# A minibinder against a Legionella putative anti-anti-sigma factor

The surface covered by the binder was a mostly helical, largely hydrophobic face of a putative anti-anti-sigma factor from Legionella. Small and aliphatic side chains made up its middle, with two phenylalanines and several basic residues around the rim.

Target sequence: MNKVDFKPDVDLTFKSVVEVRAKLYQTLMDDKTNLFTLDLSSVKHCDSAGLALLIEARKLCKKSNKAFEVIGMPAETQALAEFCGVKSILQAV

Starting binder, 65 residues in three helices: MSEEERDEFKFLNLVTIISYLLGKRFADELESIAEEFRKMSPRKRKRTVKKYSKRLQKLLKKLNQ

The binder's first helix ran from target L80 and F83, past C84, to S48, A49 and A52. Its third helix covered target I55, V86 and I89 and ended beside target R58, K59 and K62. Each step changed the best design so far. All structures and binding effects described here came from computation, not experiment.

## Step 1: I17→V/Y20→S

In the first helix, binder I17 lay against target S48, L51 and C84, and binder Y20 covered target A49 and A52. Shrinking both was expected to hurt badly. The model found no reliable placement for the binder, probably because too much central packing had been removed, although the two changes could not be judged separately.

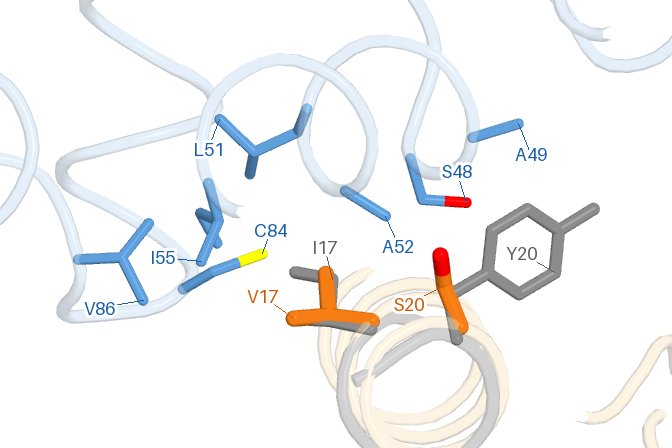
Binder I17→V/Y20→S near target S48, A49, L51, A52 and C84, with old side chains in gray, new ones in orange and target residues in blue. The close-ups each come from a single predicted structure, whose polar contacts are dashed; some don't hold up in repeat predictions, and the text doesn't count them.

## Step 2: L21→F/L60→Y

Binder L21 and L60 converged on target I55 from the first and third helices, and L60 also touched target I89. With aromatic rings at both positions, the design was far less likely to bind, by the model. No dependable complex emerged, which suggested that one or both rings crowded a space suited to leucine.

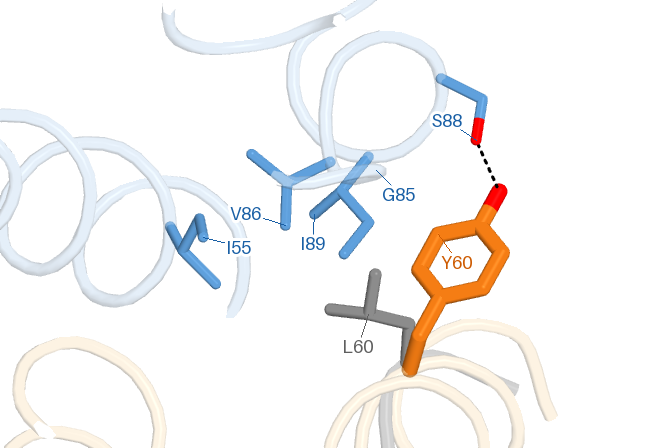
Binder L60→Y beside target I55, V86 and I89.

## Step 3: F9→L

The ring of binder F9, in the first helix, rested on target L80 and F83. Leucine in its place was expected to hurt. It kept target F83 but lost L80, and binder K10 lost its hydrogen bond to the target F83 backbone. The ring's greater reach may have steadied this end of the helix.

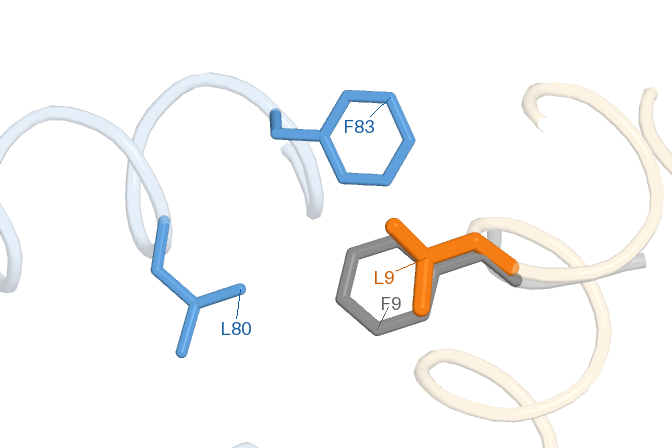
Binder F9→L with target L80 and F83.

## Step 4: I17→Y

Binder I17, seated on target S48, L51 and C84, was changed alone to tyrosine. By the model, binding became much less likely. The binder could not be placed with confidence, plausibly because a long ring with a polar tip did not fit where a compact hydrophobic side chain had been.

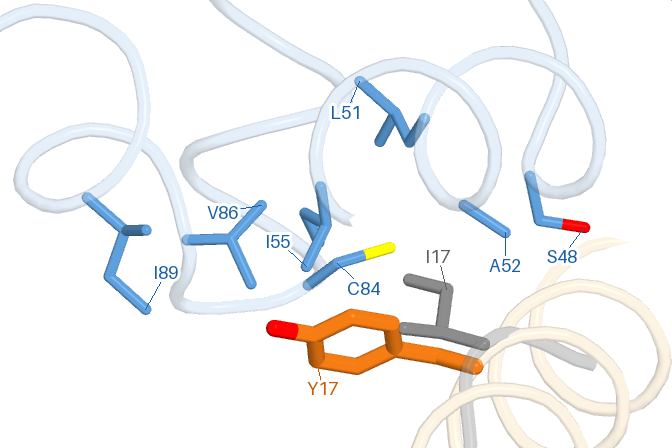
Binder I17→Y among target S48, L51, I55 and C84.

## Step 5: L14→I/Q65→Y

Binder L14, in the first helix, only grazed target C84, and the terminal Q65 did the same with target K62. The pair of changes was expected to hurt severely. Both new residues kept those marginal contacts, but binder K10 lost its hydrogen bond to target F83 and binder T16 came off target F14. Isoleucine branches close to the backbone and may have shifted the helix, though the local contacts did not explain so large an effect.

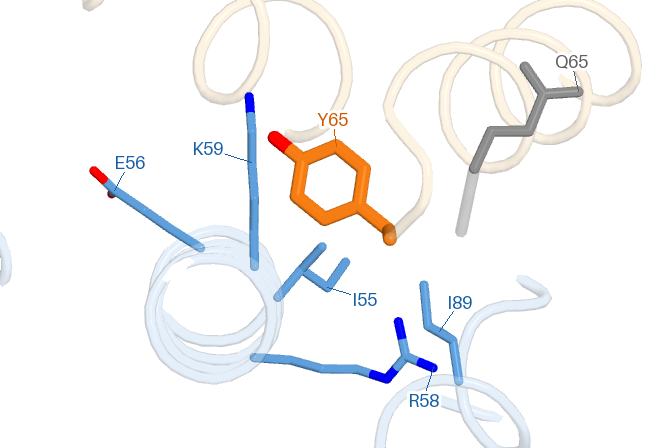
Binder Q65→Y near target R58, K59 and I89, with the old binder superimposed on the new pose.

## Step 6: L12→V

Binder L12 sat in the first helix without lasting contact with the target. Valine there left the design far less likely to bind, by the model, and without a well-defined bound position. The cause was presumably internal, since valine favors helices less than leucine and could have loosened the binder's own packing.

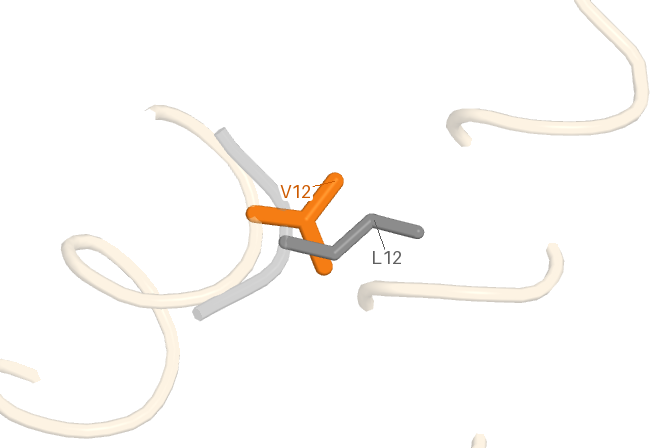
Binder L12→V, with no target residue near enough to show.

## Step 7: F26→P

Binder F26, in the loop after the first helix, had no stable partner on the target. Proline was expected to make little difference and was not kept. It brushed target F14, and the loop apparently tolerated its restricted backbone.

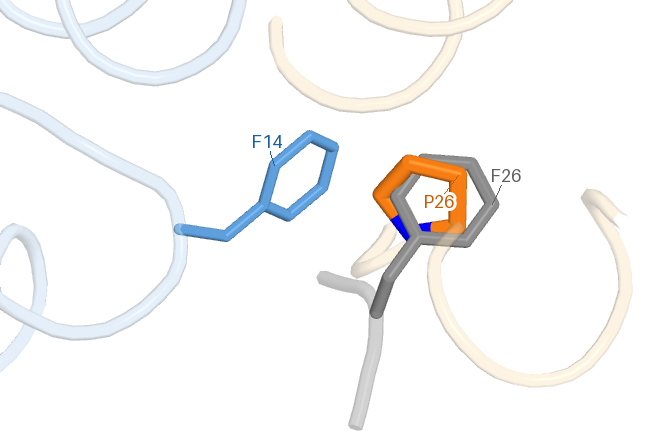
Binder F26→P next to target F14.

## Step 8: T16→M/R25→E

Binder T16, in the first helix, touched target F14, S48 and A49, while binder R25 in the loop put a positive charge near target R21. Together the changes were expected to hurt. E25 removed the like-charge pairing but formed no steady contact, and M16 kept target S48 and A49 while losing F14. Binder I17 also lost target L51, and binder K10 its hydrogen bond. Poorer seating of the helix may have outweighed any electrostatic relief.

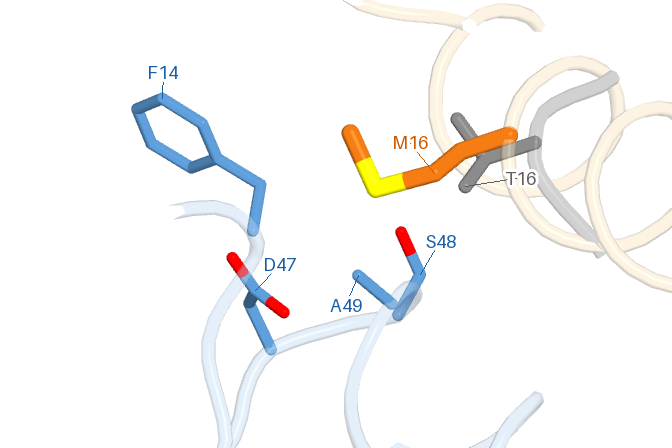
Binder T16→M with target F14, S48 and A49.

## Step 9: I17→D/Q57→N

Binder I17 filled the site by target S48, L51 and C84, and binder Q57, in the third helix, hydrogen-bonded to the target G85 backbone. The model made this variant much less likely to bind and gave no trustworthy complex. Burying a carboxylate is costly, and asparagine might have been too short for the hydrogen bond, so either change could have contributed.

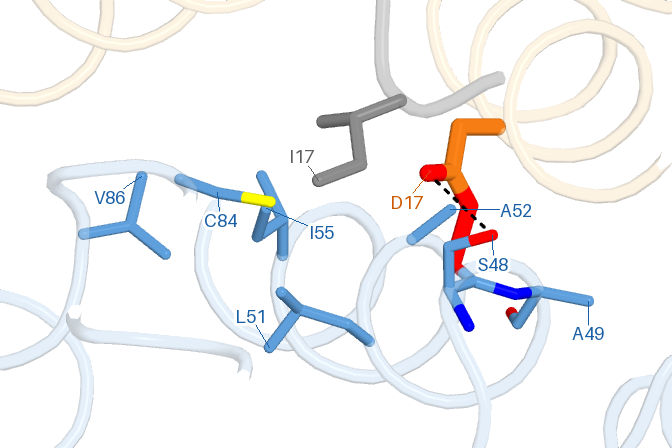
Binder I17→D facing target S48, L51, I55 and C84.

## Step 10: T16→A/L60→F

This step trimmed binder T16, which met target F14, S48 and A49, and enlarged binder L60, which met target I55 and I89. It was expected to hurt greatly, and the binder's placement became uncertain. As in step 2, a ring at position 60 may have been too bulky, but lost threonine packing was also a possible cause.

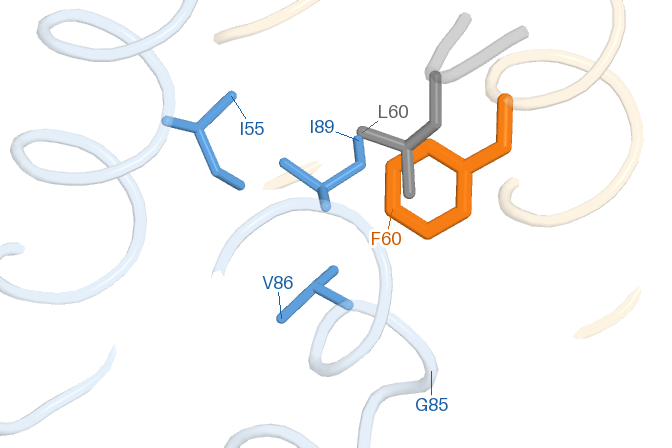
Binder L60→F against target I55, V86 and I89.

## Step 11: A27→K

Binder A27, at the start of the second helix, made no persistent contact with the target. Lysine there was expected to help, and this became the best design so far. K27 had no steady target partner in this structure either, so the contacts left the gain unexplained.

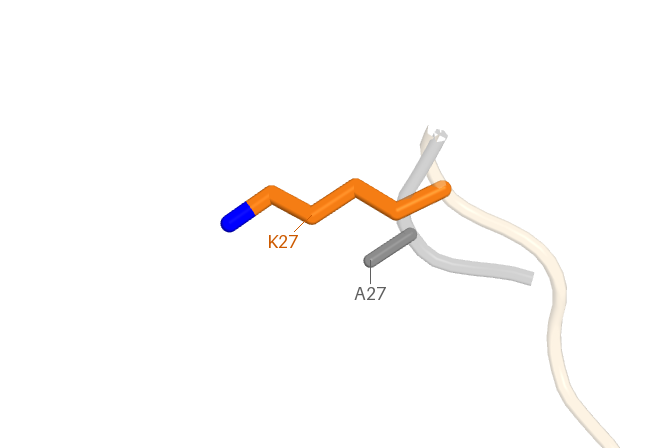
Binder A27→K, with no target residue within drawing distance.

## Step 12: L60→T/N64→L

In the design now carrying K27, binder L60 lay on target I55, V86 and I89. A turn further along, binder N64 hydrogen-bonded to target R58 and, through its backbone, to target K62. Changing both made binding less likely, by the model. T60 retained only target I89, and L64 merely skimmed target R58, K62 and I89, with both hydrogen bonds gone. Either loss could have loosened the third helix's hold.

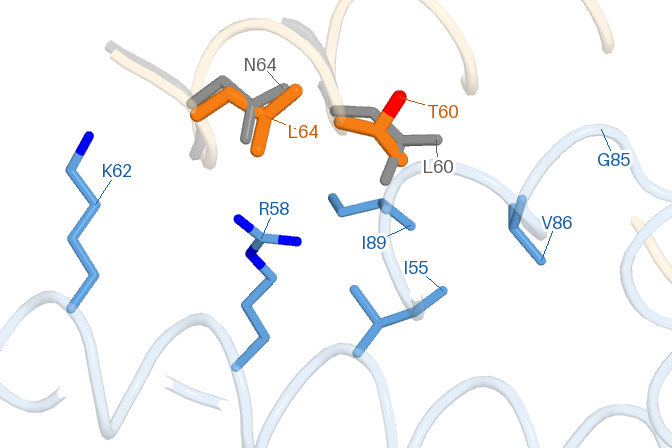
Binder L60→T/N64→L with target I55, R58, K62, V86 and I89.

## Step 13: N13→S/L63→I

Binder N13, in the first helix, hydrogen-bonded to target S48 and leaned on both S48 and C84. Binder L63, in the third, touched target R58, K59 and I89. The changed design was more likely to bind, by the model, and both changes were carried forward with K27. Yet S13 made only glancing contact with target S48 and C84, and I63 kept just target K59. A smaller residue at 13 may have let the helix settle, but the contacts did not account for the gain, and neither change was tried alone.

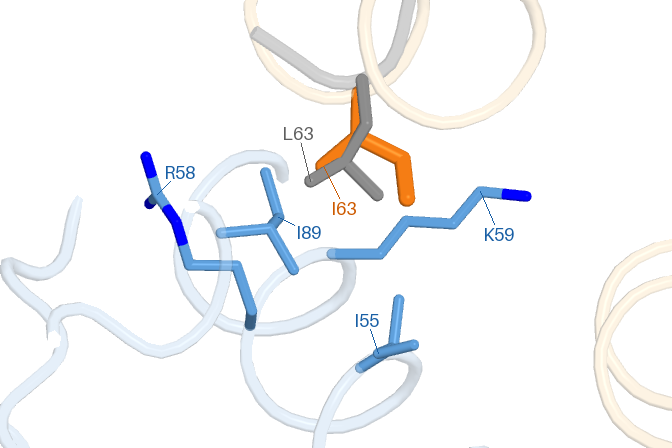
Binder L63→I beside target R58, K59 and I89.

## Step 14: T16→Q

Binder T16 still bridged target F14, S48 and A49. Replacing it with glutamine was expected to hurt. Q16 kept target S48 and A49 and added a hydrogen bond to S48, while binder Y20 gained target L53 and E56. However, binder residues 16 and 30 both lost target F14, although binder F26 picked it up. Methionine had lost the same contact, suggesting that compact threonine fitted this corner better than long side chains.

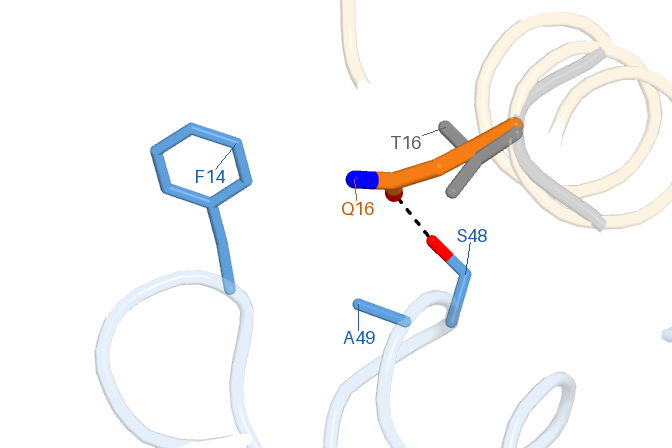
Binder T16→Q near target F14, S48 and A49.

## Step 15: Y20→L

By now binder Y20 spanned target F14, A49 and A52. With leucine the design was about as likely to bind, by the model, and tyrosine stayed. L20 still covered both target alanines, and binder F26 took up contact with target F14. Hydrophobic cover seemed to matter more here than the ring or its hydroxyl.

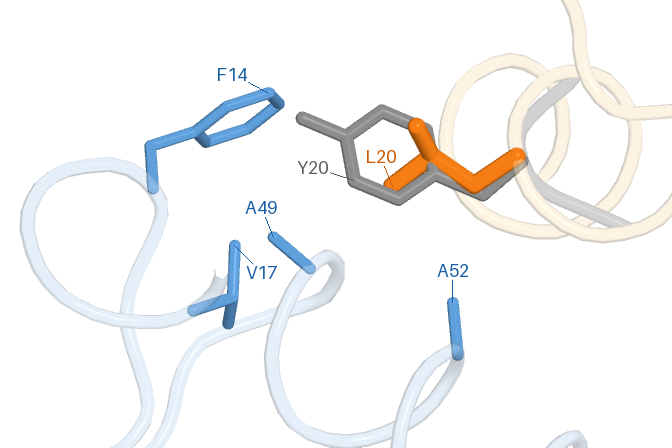
Binder Y20→L with target F14, V17, A49 and A52.

## Step 16: K24→R

Binder K24, in the loop, had no regular contact with the target. Arginine was expected neither to help nor to hurt appreciably, and was not adopted. It kept the charge and likewise found no partner, which probably explained the indifference.

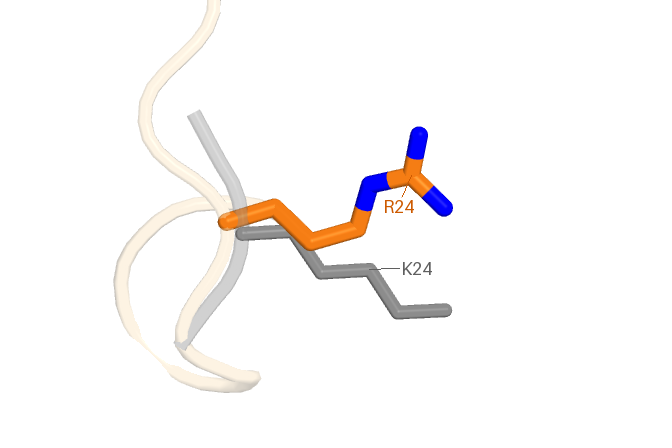
Binder K24→R, with no target residue close enough to appear.

## Step 17: I33→M

Binder I33, in the second helix, did not consistently touch the target. Methionine left the modelled likelihood of binding roughly unchanged, so isoleucine remained. M33 made no lasting target contact either, and the binder seemed to accept one hydrophobic side chain for another.

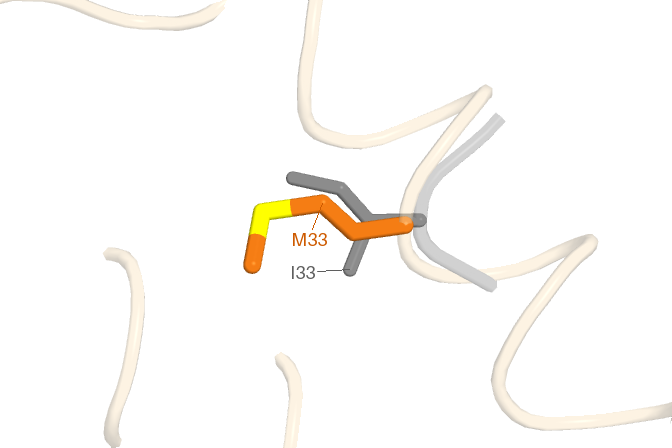
Binder I33→M, with no target residue in range.

## What the predictions favored

The best design overall carried N13→S/A27→K/L63→I: MSEEERDEFKFLSLVTIISYLLGKRFKDELESIAEEFRKMSPRKRKRTVKKYSKRLQKLLKKINQ

It was more likely to bind than the starting design, by the model, and its interface was predicted with confidence. In this complex, binder K27 and L30 joined T16 and Y20 around target F14, a possible role for the lysine that had not been visible in step 11.

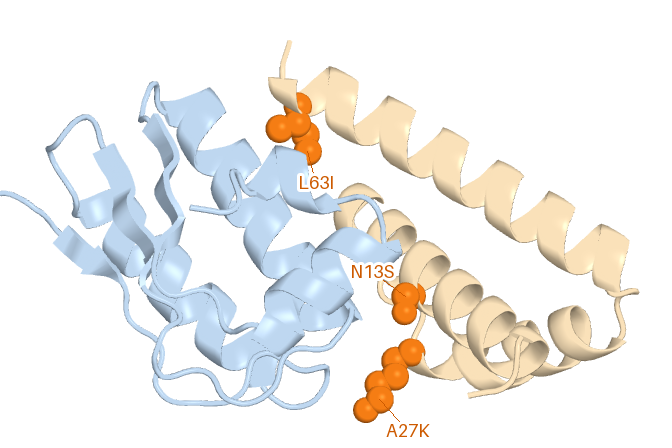
The whole final complex, with the target in pale blue, the binder in pale orange and the side chains changed from the start as orange spheres.

At the center, the predictions favored a compact hydrophobic residue, binder I17, against target L51 and C84. Tyrosine there was strongly disfavored by itself, as were valine and aspartate alongside other changes. Nearby, the preferred residues were phenylalanine at binder 9 for target L80 and F83, threonine at 16 for target F14, and tyrosine or leucine at 20 over target A49 and A52. Leucines at binder 21 and 60 suited the patch around target I55, though their alternatives were tried only in pairs.

At the rim, the favored designs kept hydrogen bonds from binder K10 and Q57 to the target backbone at F83 and G85, and from binder N64 to target R58 and K62. Lysine was preferred at binder 27, as was serine at 13 together with isoleucine at 63.

The predictions argued against aromatic bulk at the aliphatic sites, charge in the hydrophobic center, and long side chains at binder 16, even when one added a hydrogen bond. They also favored keeping binder L12 and, less certainly, L14 over β-branched replacements, probably because those leucines supported the helix that carried most of the interface.